The target is the protein component of ribonuclease P, from the Terrabacteria group.

Target sequence: MKKENRLKKNLEIASIVNKRKRVVNNNYIIYYQKSETGKLRIAVSVSKKYGHAFERNKAKRRVRNIMREYVGTIKNYDLVIVVKNVAKEKEYNELKKEIQFLIKIILNKEDGGKNEKQKNS

Starting minibinder: QVVYEGPSPMSPFERDFASKLARFKRLVRMVREAGGRSPTLIRMARRARRQARREFGLPSEDEEEEDQ

Computed backbone of the complex, before any changes:
Amino acid sequence: MKKENRLKKNLEIASIVNKRKRVVNNNYIIYYQKSETGKLRIAVSVSKKYGHAFERNKAKRRVRNIMREYVGTIKNYDLVIVVKNVAKEKEYNELKKEIQFLIKIILNKEDGGKNEKQKNS
Amino acid sequence: QVVYEGPSPMSPFERDFASKLARFKRLVRMVREAGGRSPTLIRMARRARRQARREFGLPSEDEEEEDQ
């Protein structure tokens, strides 16, 4: 993932988290906000209690790999993706489906208040 | 399976995460209000950031400390 798609400033991360707009499942919490950067930016947070450093780095890589497909297609969002401890025991494809579903919810919530099919009728 | 959120209750983990980031953000604001001249407040803000970074695995970015 390129540096322009990484959310790195800890004050920005804190601001996003403190707005409390998030979606949650068993494996992930995704805090989100709209932005005006023209890009998707993400930060991945893995608690020290998750495991050893190599396990935490693996968890971050899995999330970044899953999110790579969105870099060219999602714009003007900042996401803070928190990996829950139980995700350590899960398979990549299960985790991928769970993140993809949470992303759909975020996009529907920010855009889906207006059903485009109803506009066409 | 999906807990959709707006005002849903936070888990203890979520409360701890949000609380530590709020403390970090609050300390940075206090440093700015003191004109960047309180060594005690600067040290407290740096410790709060380091704690959040270590505990929750947040990215490291030195530029955030130098915005004062």

All structures here, and all verdicts on binding, come from computation rather than measurement.

## Variant 1

Binder Lys25, in helix 1, rests against target Leu11, while Gln51, in helix 2, has no steady contact. Is weaker binding expected from p.Lys25Ala/p.Gln51Glu than from the starting design, the first reference?

No, better binding is predicted, and this becomes the reference. Ala25 only grazes target Leu11 and Ala14, and Glu51 makes no steady contact. Shedding positive charge may suit this lysine-rich target.

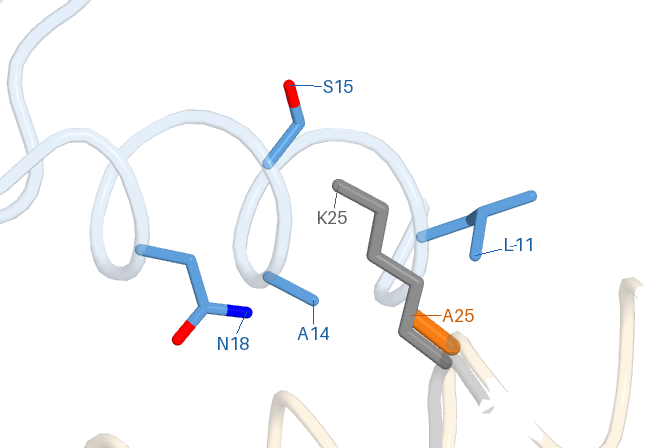
p.Lys25Ala near target Leu11 and Ala14, with the old side chain gray, the new orange and target residues blue. Dashes in these pictures mark polar contacts in a single prediction; only those that persist from model to model count as bonds in the text.

## Variant 2

Binder Phe17 sits against target Val17, Tyr31 and Val82. Glu55 bonds to target Lys48 through the backbone, Leu58 meets Asn10, and Val2 is peripheral. Does p.Val2Arg/p.Phe17Met/p.Glu55Lys/p.Leu58Met improve predicted affinity?

No, it is far poorer. Met58 adds target Ile13 and Arg2 finds no steady partner. Met17 loses target Val17, and Lys55 loses the backbone bond. Losing the ring and placing like charges together are both plausible costs.

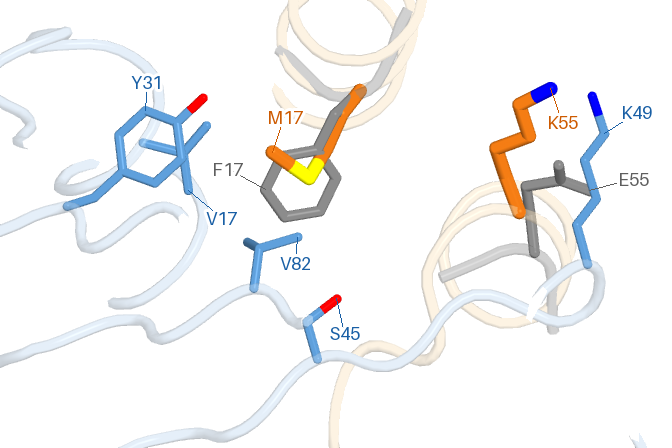
p.Phe17Met and p.Glu55Lys with target Val17, Tyr31, Lys49 and Val82.

## Variant 3

Binder Ala18 and Ala22 skim target Asn18, while Arg53 hydrogen-bonds to target Asn10, which Leu58 also touches. Is the target predicted to be held less tightly after p.Ala18His/p.Ala22Asn/p.Arg53Ser/p.Leu58His?

Yes, far less tightly. No reliable binding arrangement emerges, so contacts cannot explain it. A polar histidine may be a poor substitute for Leu58.

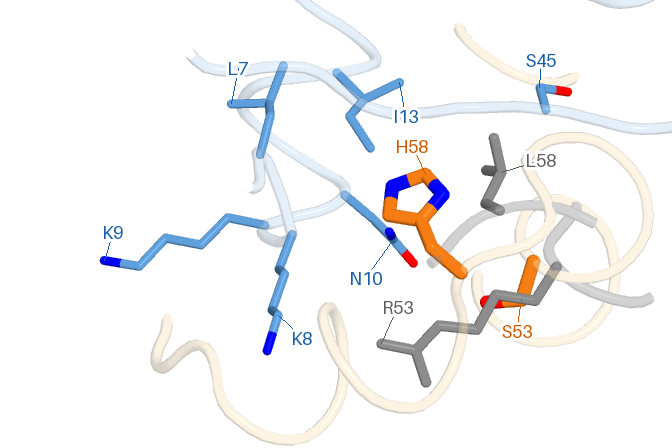
p.Leu58His and p.Arg53Ser laid onto the earlier pose, near target Asn10 and Ile13.

## Variant 4

Binder Phe24 lies against target Asn10 and Leu11; Arg29, Arg47 and Ala52 have no steady contacts. What is the predicted consequence of p.Phe24Tyr/p.Arg29Gln/p.Arg47Glu/p.Ala52Leu?

Improvement, and all four edits enter the reference. Tyr24 keeps both partners, Leu52 reaches target Asn10, and binder Leu21 gains Ile13. Gln29 and Glu47 remain out of contact. Extra packing and less positive charge could each contribute.

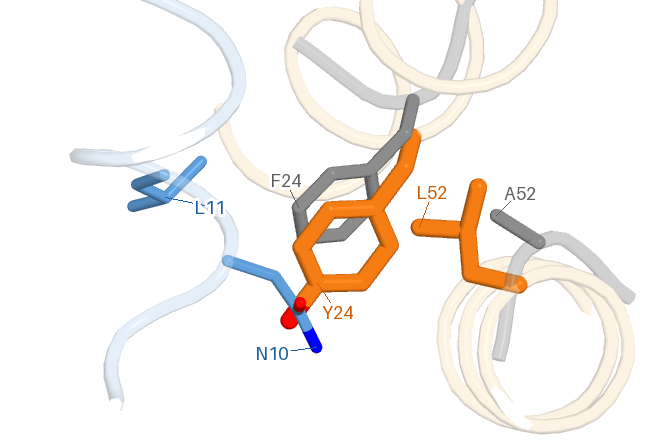
p.Phe24Tyr and p.Ala52Leu beside target Asn10 and Leu11.

## Variant 5

Binder Glu5, in the opening loop, hydrogen-bonds to target Tyr32 and touches Lys109, but lies near the like-charged Glu110. Met10 meets target Arg20, while Ala18 and Arg32 make glancing contacts. Up, down or flat: predicted binding after p.Glu5Ile/p.Met10Asn/p.Ala18Gly/p.Arg32His?

Roughly flat, so the reference stays. Ile5 nestles against target Val23, Ile105 and Lys109, and Gly18 bonds to Asn18 through its backbone. Asn10 and His32 of the binder contribute little contact. Gains and losses may cancel.

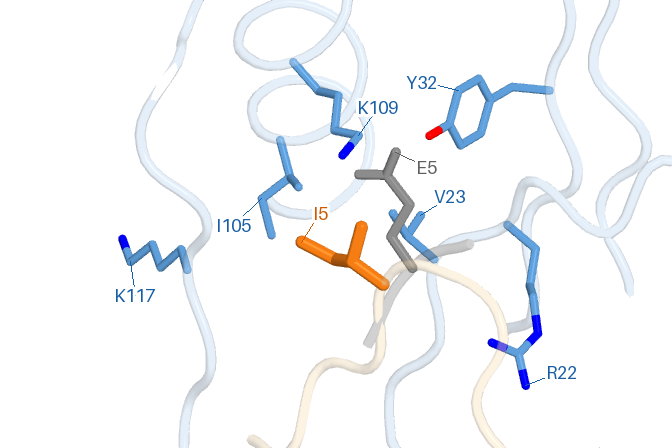
p.Glu5Ile with target Val23, Tyr32, Ile105 and Lys109.

## Variant 6

Binder Leu58, in the loop after helix 2, now rests on target Ile13. Ala25 brushes target Leu11 and Ala14, and Glu63 brushes Arg6. Is p.Ala25Lys/p.Leu58Phe/p.Glu63Arg expected to weaken or strengthen the association?

Weaken it greatly, leaving no dependable model of the complex. Phenylalanine may crowd the loop, and the added positive charge may repel the target.

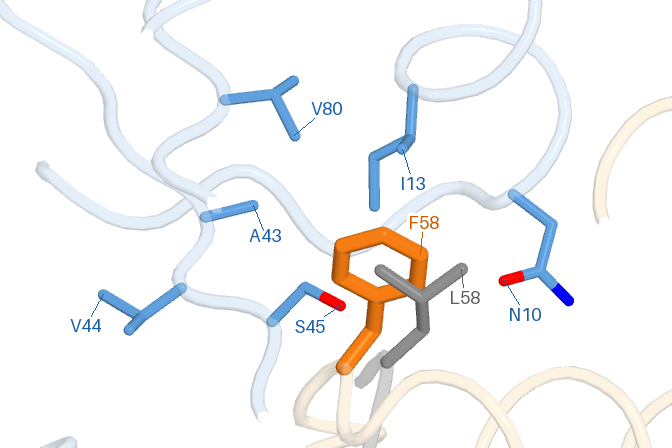
p.Leu58Phe near target Asn10, Ile13 and Ser45.

## Variant 7

Binder Phe17 covers target Val17, Tyr31 and Val82. Tyr24 and Leu52 share target Asn10, with Tyr24 also on Leu11, and Gln1 is marginal. Is poorer binding expected from p.Gln1Leu/p.Phe17Lys/p.Tyr24Ser/p.Leu52Ser?

Yes, much poorer, and the binder cannot be placed with confidence. Three packing side chains turn polar together, and a lysine on that hydrophobic patch is probably costly.

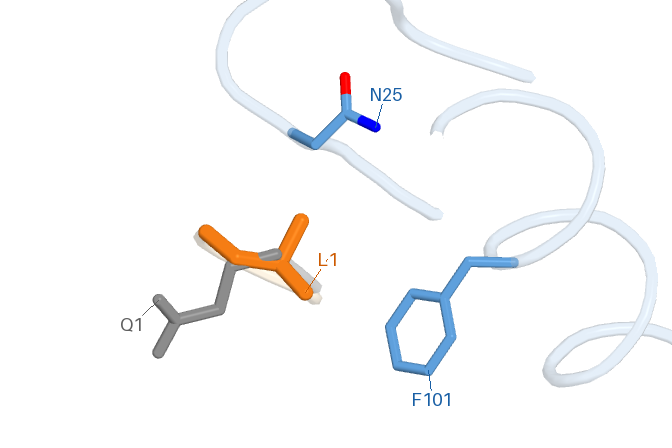
p.Gln1Leu near target Asn25 and Phe101.

## Variant 8

Binder Phe17 and Leu21, a helical turn apart, share target Val17, with Leu21 also touching Ile13 and Ala14. Does p.Phe17Thr/p.Leu21Phe give better predicted affinity?

No, far poorer, with no trustworthy pose. Threonine may leave a gap, while phenylalanine may overfill the space against the target's helix.

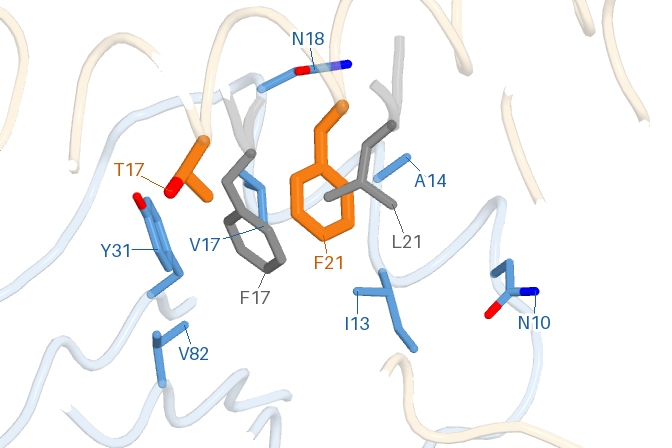
p.Leu21Phe and p.Phe17Thr with target Ile13, Ala14, Val17, Tyr31 and Val82.

## Variant 9

Binder Glu14 forms a salt bridge with target Arg22 and touches Ile29. Met10 leans on target Arg20, and Phe17 occupies its hydrophobic patch. Is looser binding predicted after p.Met10Ala/p.Glu14Tyr/p.Phe17Tyr?

Yes, much looser, and the binder's position becomes uncertain. Tyr14 cannot form a salt bridge, and the hydroxyl of Tyr17 may be awkward to bury.

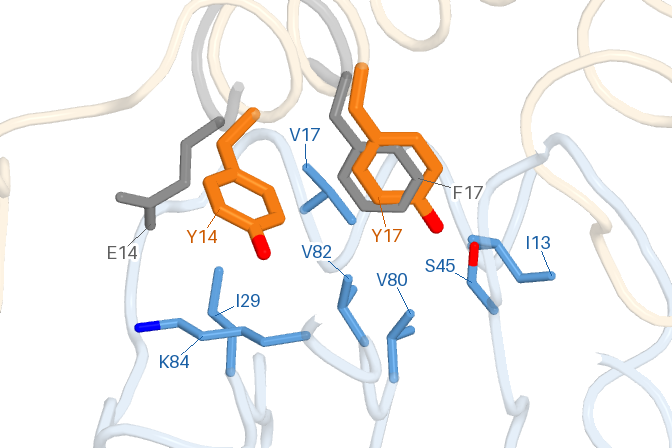
p.Phe17Tyr and p.Glu14Tyr near target Val17, Ile29 and Val82.

## Variant 10

Binder Glu5 contacts target Tyr32 and Lys109, and Glu63, in helix 3, skims Arg6. What verdict describes the predicted effect of p.Glu5Gln/p.Glu63Asp?

Negligible, and neither edit is kept. Gln5 loses the hydrogen bond to target Tyr32, and Asp63 has no steady contact. Those interactions appear dispensable.

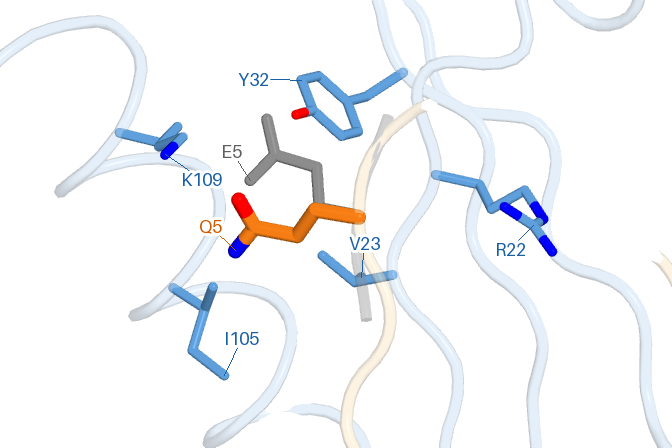
p.Glu5Gln with target Arg22, Tyr32, Ile105 and Lys109.

## Variant 11

Binder Val2 touches target Phe101, Leu102 and Ile105, Tyr4 lies on Arg22 and Val24, and Ala22 grazes Asn18. Does predicted binding go up, down or stay flat with p.Val2Ile/p.Tyr4Ala/p.Ala22Arg?

It stays about flat, and the reference stands. Ile2 makes only light contact, Ala4 pairs with the backbone of target Val24, and the new arginine hydrogen-bonds to target Asn18. The opening loop seems adaptable.

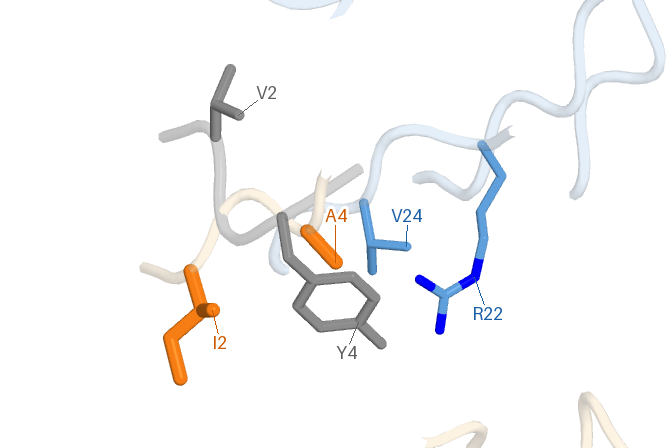
p.Val2Ile and p.Tyr4Ala near target Arg22 and Val24, with the old binder laid onto the new pose.

## Variant 12

Binder Glu55, in helix 2, engages target Lys48 through both a backbone bond and a salt bridge, while Glu63 lightly touches Arg6. Should p.Glu55Leu/p.Glu63Gln strengthen or weaken the modelled association?

It weakens it sharply, and no convincing complex forms. Both edits remove negative charge near basic target residues, with the lost salt bridge the likelier cause.

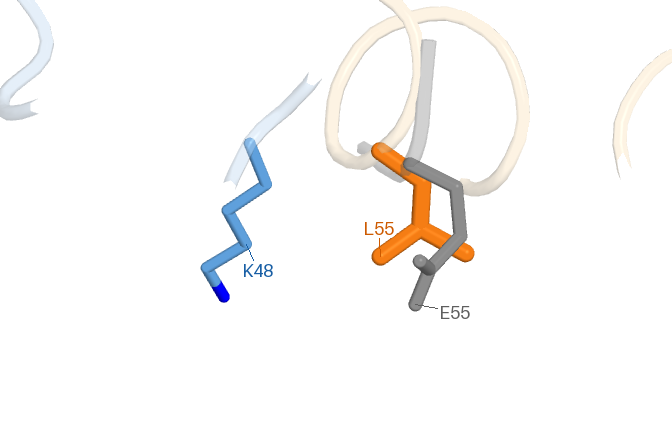
p.Glu55Leu beside target Lys48.

## Variant 13

Binder Phe13, in helix 1, contacts target Ile29 and Val82. Ala18 skims target Val17 and Asn18, and Arg53 now has no steady partner. Is weaker binding expected from p.Phe13Met/p.Ala18Val/p.Arg53His?

No, stronger binding is predicted, making this the reference. Met13 keeps target Val82, Val18 settles on Val17, and His53 stays out of contact. Binder Glu14 gains a hydrogen bond to target Tyr31. A snugger helix and reduced positive charge may both help.

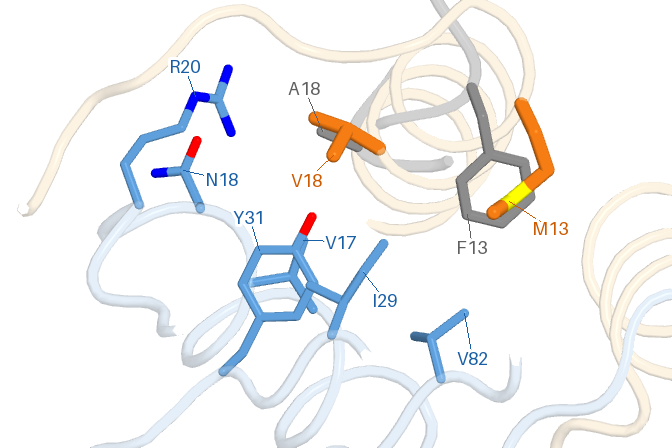
p.Phe13Met and p.Ala18Val with target Val17, Ile29, Tyr31 and Val82.

## Variant 14

Binder Phe17 now touches target Val17, Tyr31, Ser45 and Val82, while Arg49 brushes Asn10. Does p.Phe17His/p.Arg49His raise predicted affinity?

No, it lowers it. His17 hydrogen-bonds to target Ser45 and His49 to Asn10, but the binder shifts, and His17 loses Val17 and Tyr31. The new polar bonds apparently fail to repay the lost packing.

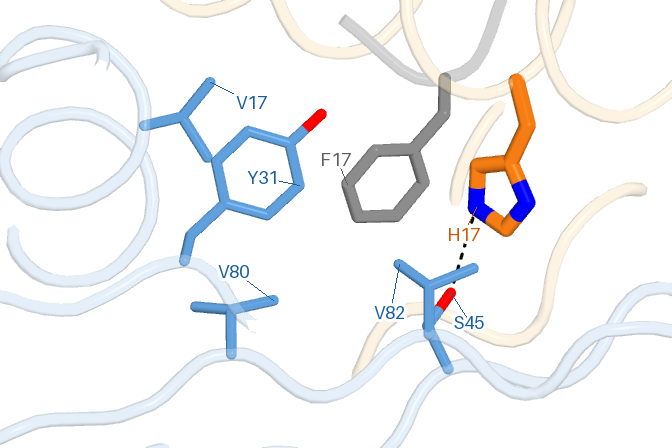
p.Phe17His among target Val17, Tyr31, Ser45 and Val82.

## Variant 15

Binder Glu14 bonds to target Arg22 and Tyr31. Pro59 lies on target Lys8 and Ile13, its backbone bonding to Asn10, and Glu63 grazes Lys8. Is the target expected to be bound less tightly after p.Glu14Ala/p.Pro59Val/p.Glu63Lys?

Yes, far less, with no credible placement. Losing the polar anchor, loosening the loop and reversing a charge could each be responsible.

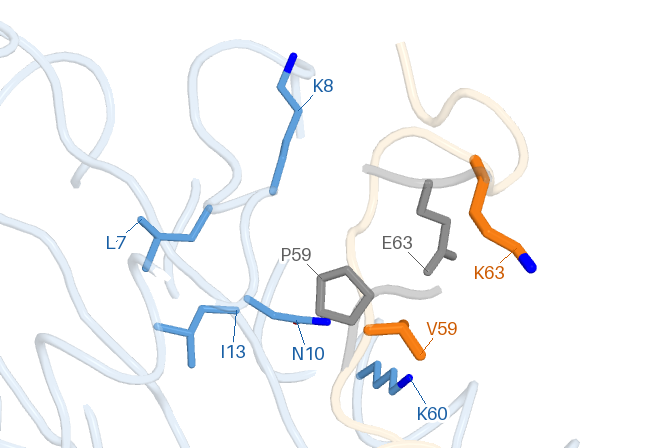
p.Pro59Val and p.Glu63Lys near target Lys8, Asn10 and Ile13.

## Variant 16

Binder Ser8 bonds to target Arg22 through both side chain and backbone, and Tyr24 covers Asn10 and Leu11. What change is predicted for p.Ser8Ala/p.Tyr24Phe?

Little, so the reference remains. Ala8 retains the backbone bond, and Phe24 keeps both partners. Neither hydroxyl seems essential.

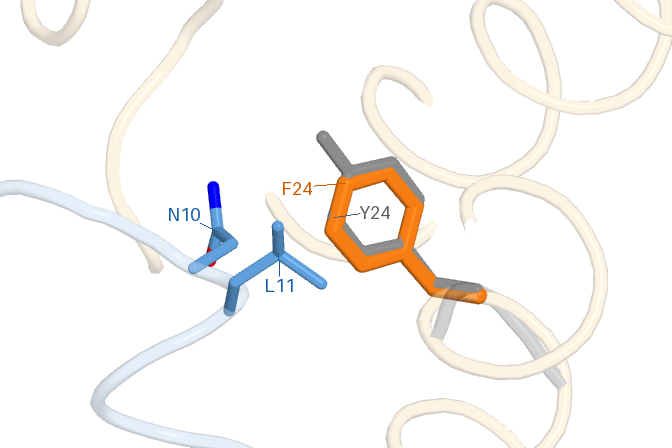
p.Tyr24Phe against target Asn10 and Leu11.

## Variant 17

Binder Val28 touches target Leu11. The backbones of Glu55 and Phe56 bond to target Ser45, Val46 and Lys48, with Phe56 also resting on Ser47. Glu64 hydrogen-bonds to target Lys9 and Asn10. Up, down or flat: modelled binding after p.Val28Met/p.Glu55His/p.Phe56Gln/p.Glu64Thr?

Far down. Met28 keeps its partner and the backbone bonds at 55 and 56 survive, but Gln56 loses target Ser47 and Thr64 disengages. Backbone pairing alone appears insufficient.

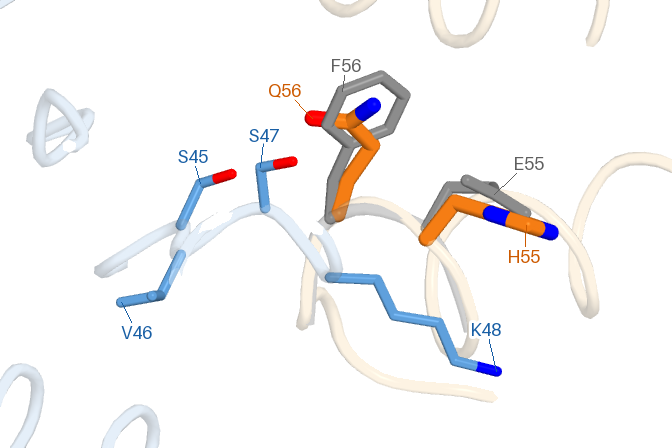
p.Phe56Gln and p.Glu55His along target Ser45, Val46, Ser47 and Lys48.

## Variant 18

Binder Tyr4 skims target Arg22 and Val23, Tyr24 covers Asn10 and Leu11, Glu55 pairs with Lys48, and Glu64 holds Lys9 and Asn10. Is p.Tyr4Trp/p.Tyr24Ile/p.Glu55Asp/p.Glu64Arg predicted to strengthen or weaken the association?

Weaken it. Asp55 forms a salt bridge with target Lys48, but Ile24 makes only faint contact, and Trp4 and Arg64 make no steady ones. The lost packing and hydrogen bonds around target Asn10 probably outweigh the gain.

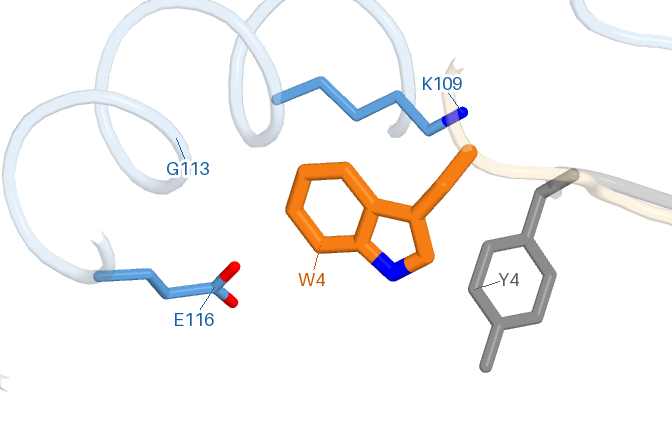
p.Tyr4Trp near target Lys109 and Glu116, with the old binder laid onto the new pose.

## What this target wants

The best design is variant 13, which also carries the edits of variants 1 and 4. It is predicted to bind far better than the start, with a confidently modelled interface.

Final sequence: QVVYEGPSPMSPMERDFVSKLARYARLVQMVREAGGRSPTLIRMAREARRELHREFGLPSEDEEEEDQ

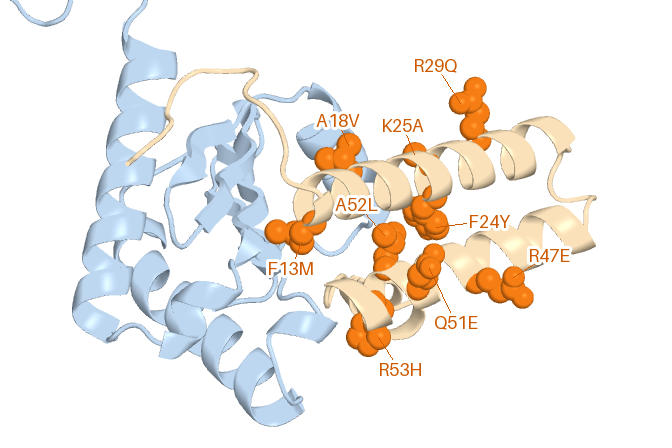
The final complex, with the target pale blue, the binder pale orange and changed side chains as orange spheres.

The predictions favor a hydrophobic face on binder helix 1: Met13, Phe17, Val18 and Leu21 over target Ile13, Val17, Tyr31 and Val82, with an aromatic ring at 24 and Val28 against target Leu11. Every variant replacing Phe17 fares worse, though each carries other edits too.

They also favor acidic binder residues around that face: Glu14 for target Arg22 and Tyr31, glutamate at 55 beside Lys48, Glu64 for Lys9 and Asn10, and Asp67 for Lys8. Binder residues 55 to 59 supply backbone hydrogen bonds, supported by packing from Leu52, Phe56, Leu58 and Pro59. The opening loop is more forgiving.

The predictions argue against polar replacements in the hydrophobic face, losing those acids, and adding positive charge opposite the target's lysines. All three improving variants reduce the binder's positive charge, although none isolates that effect.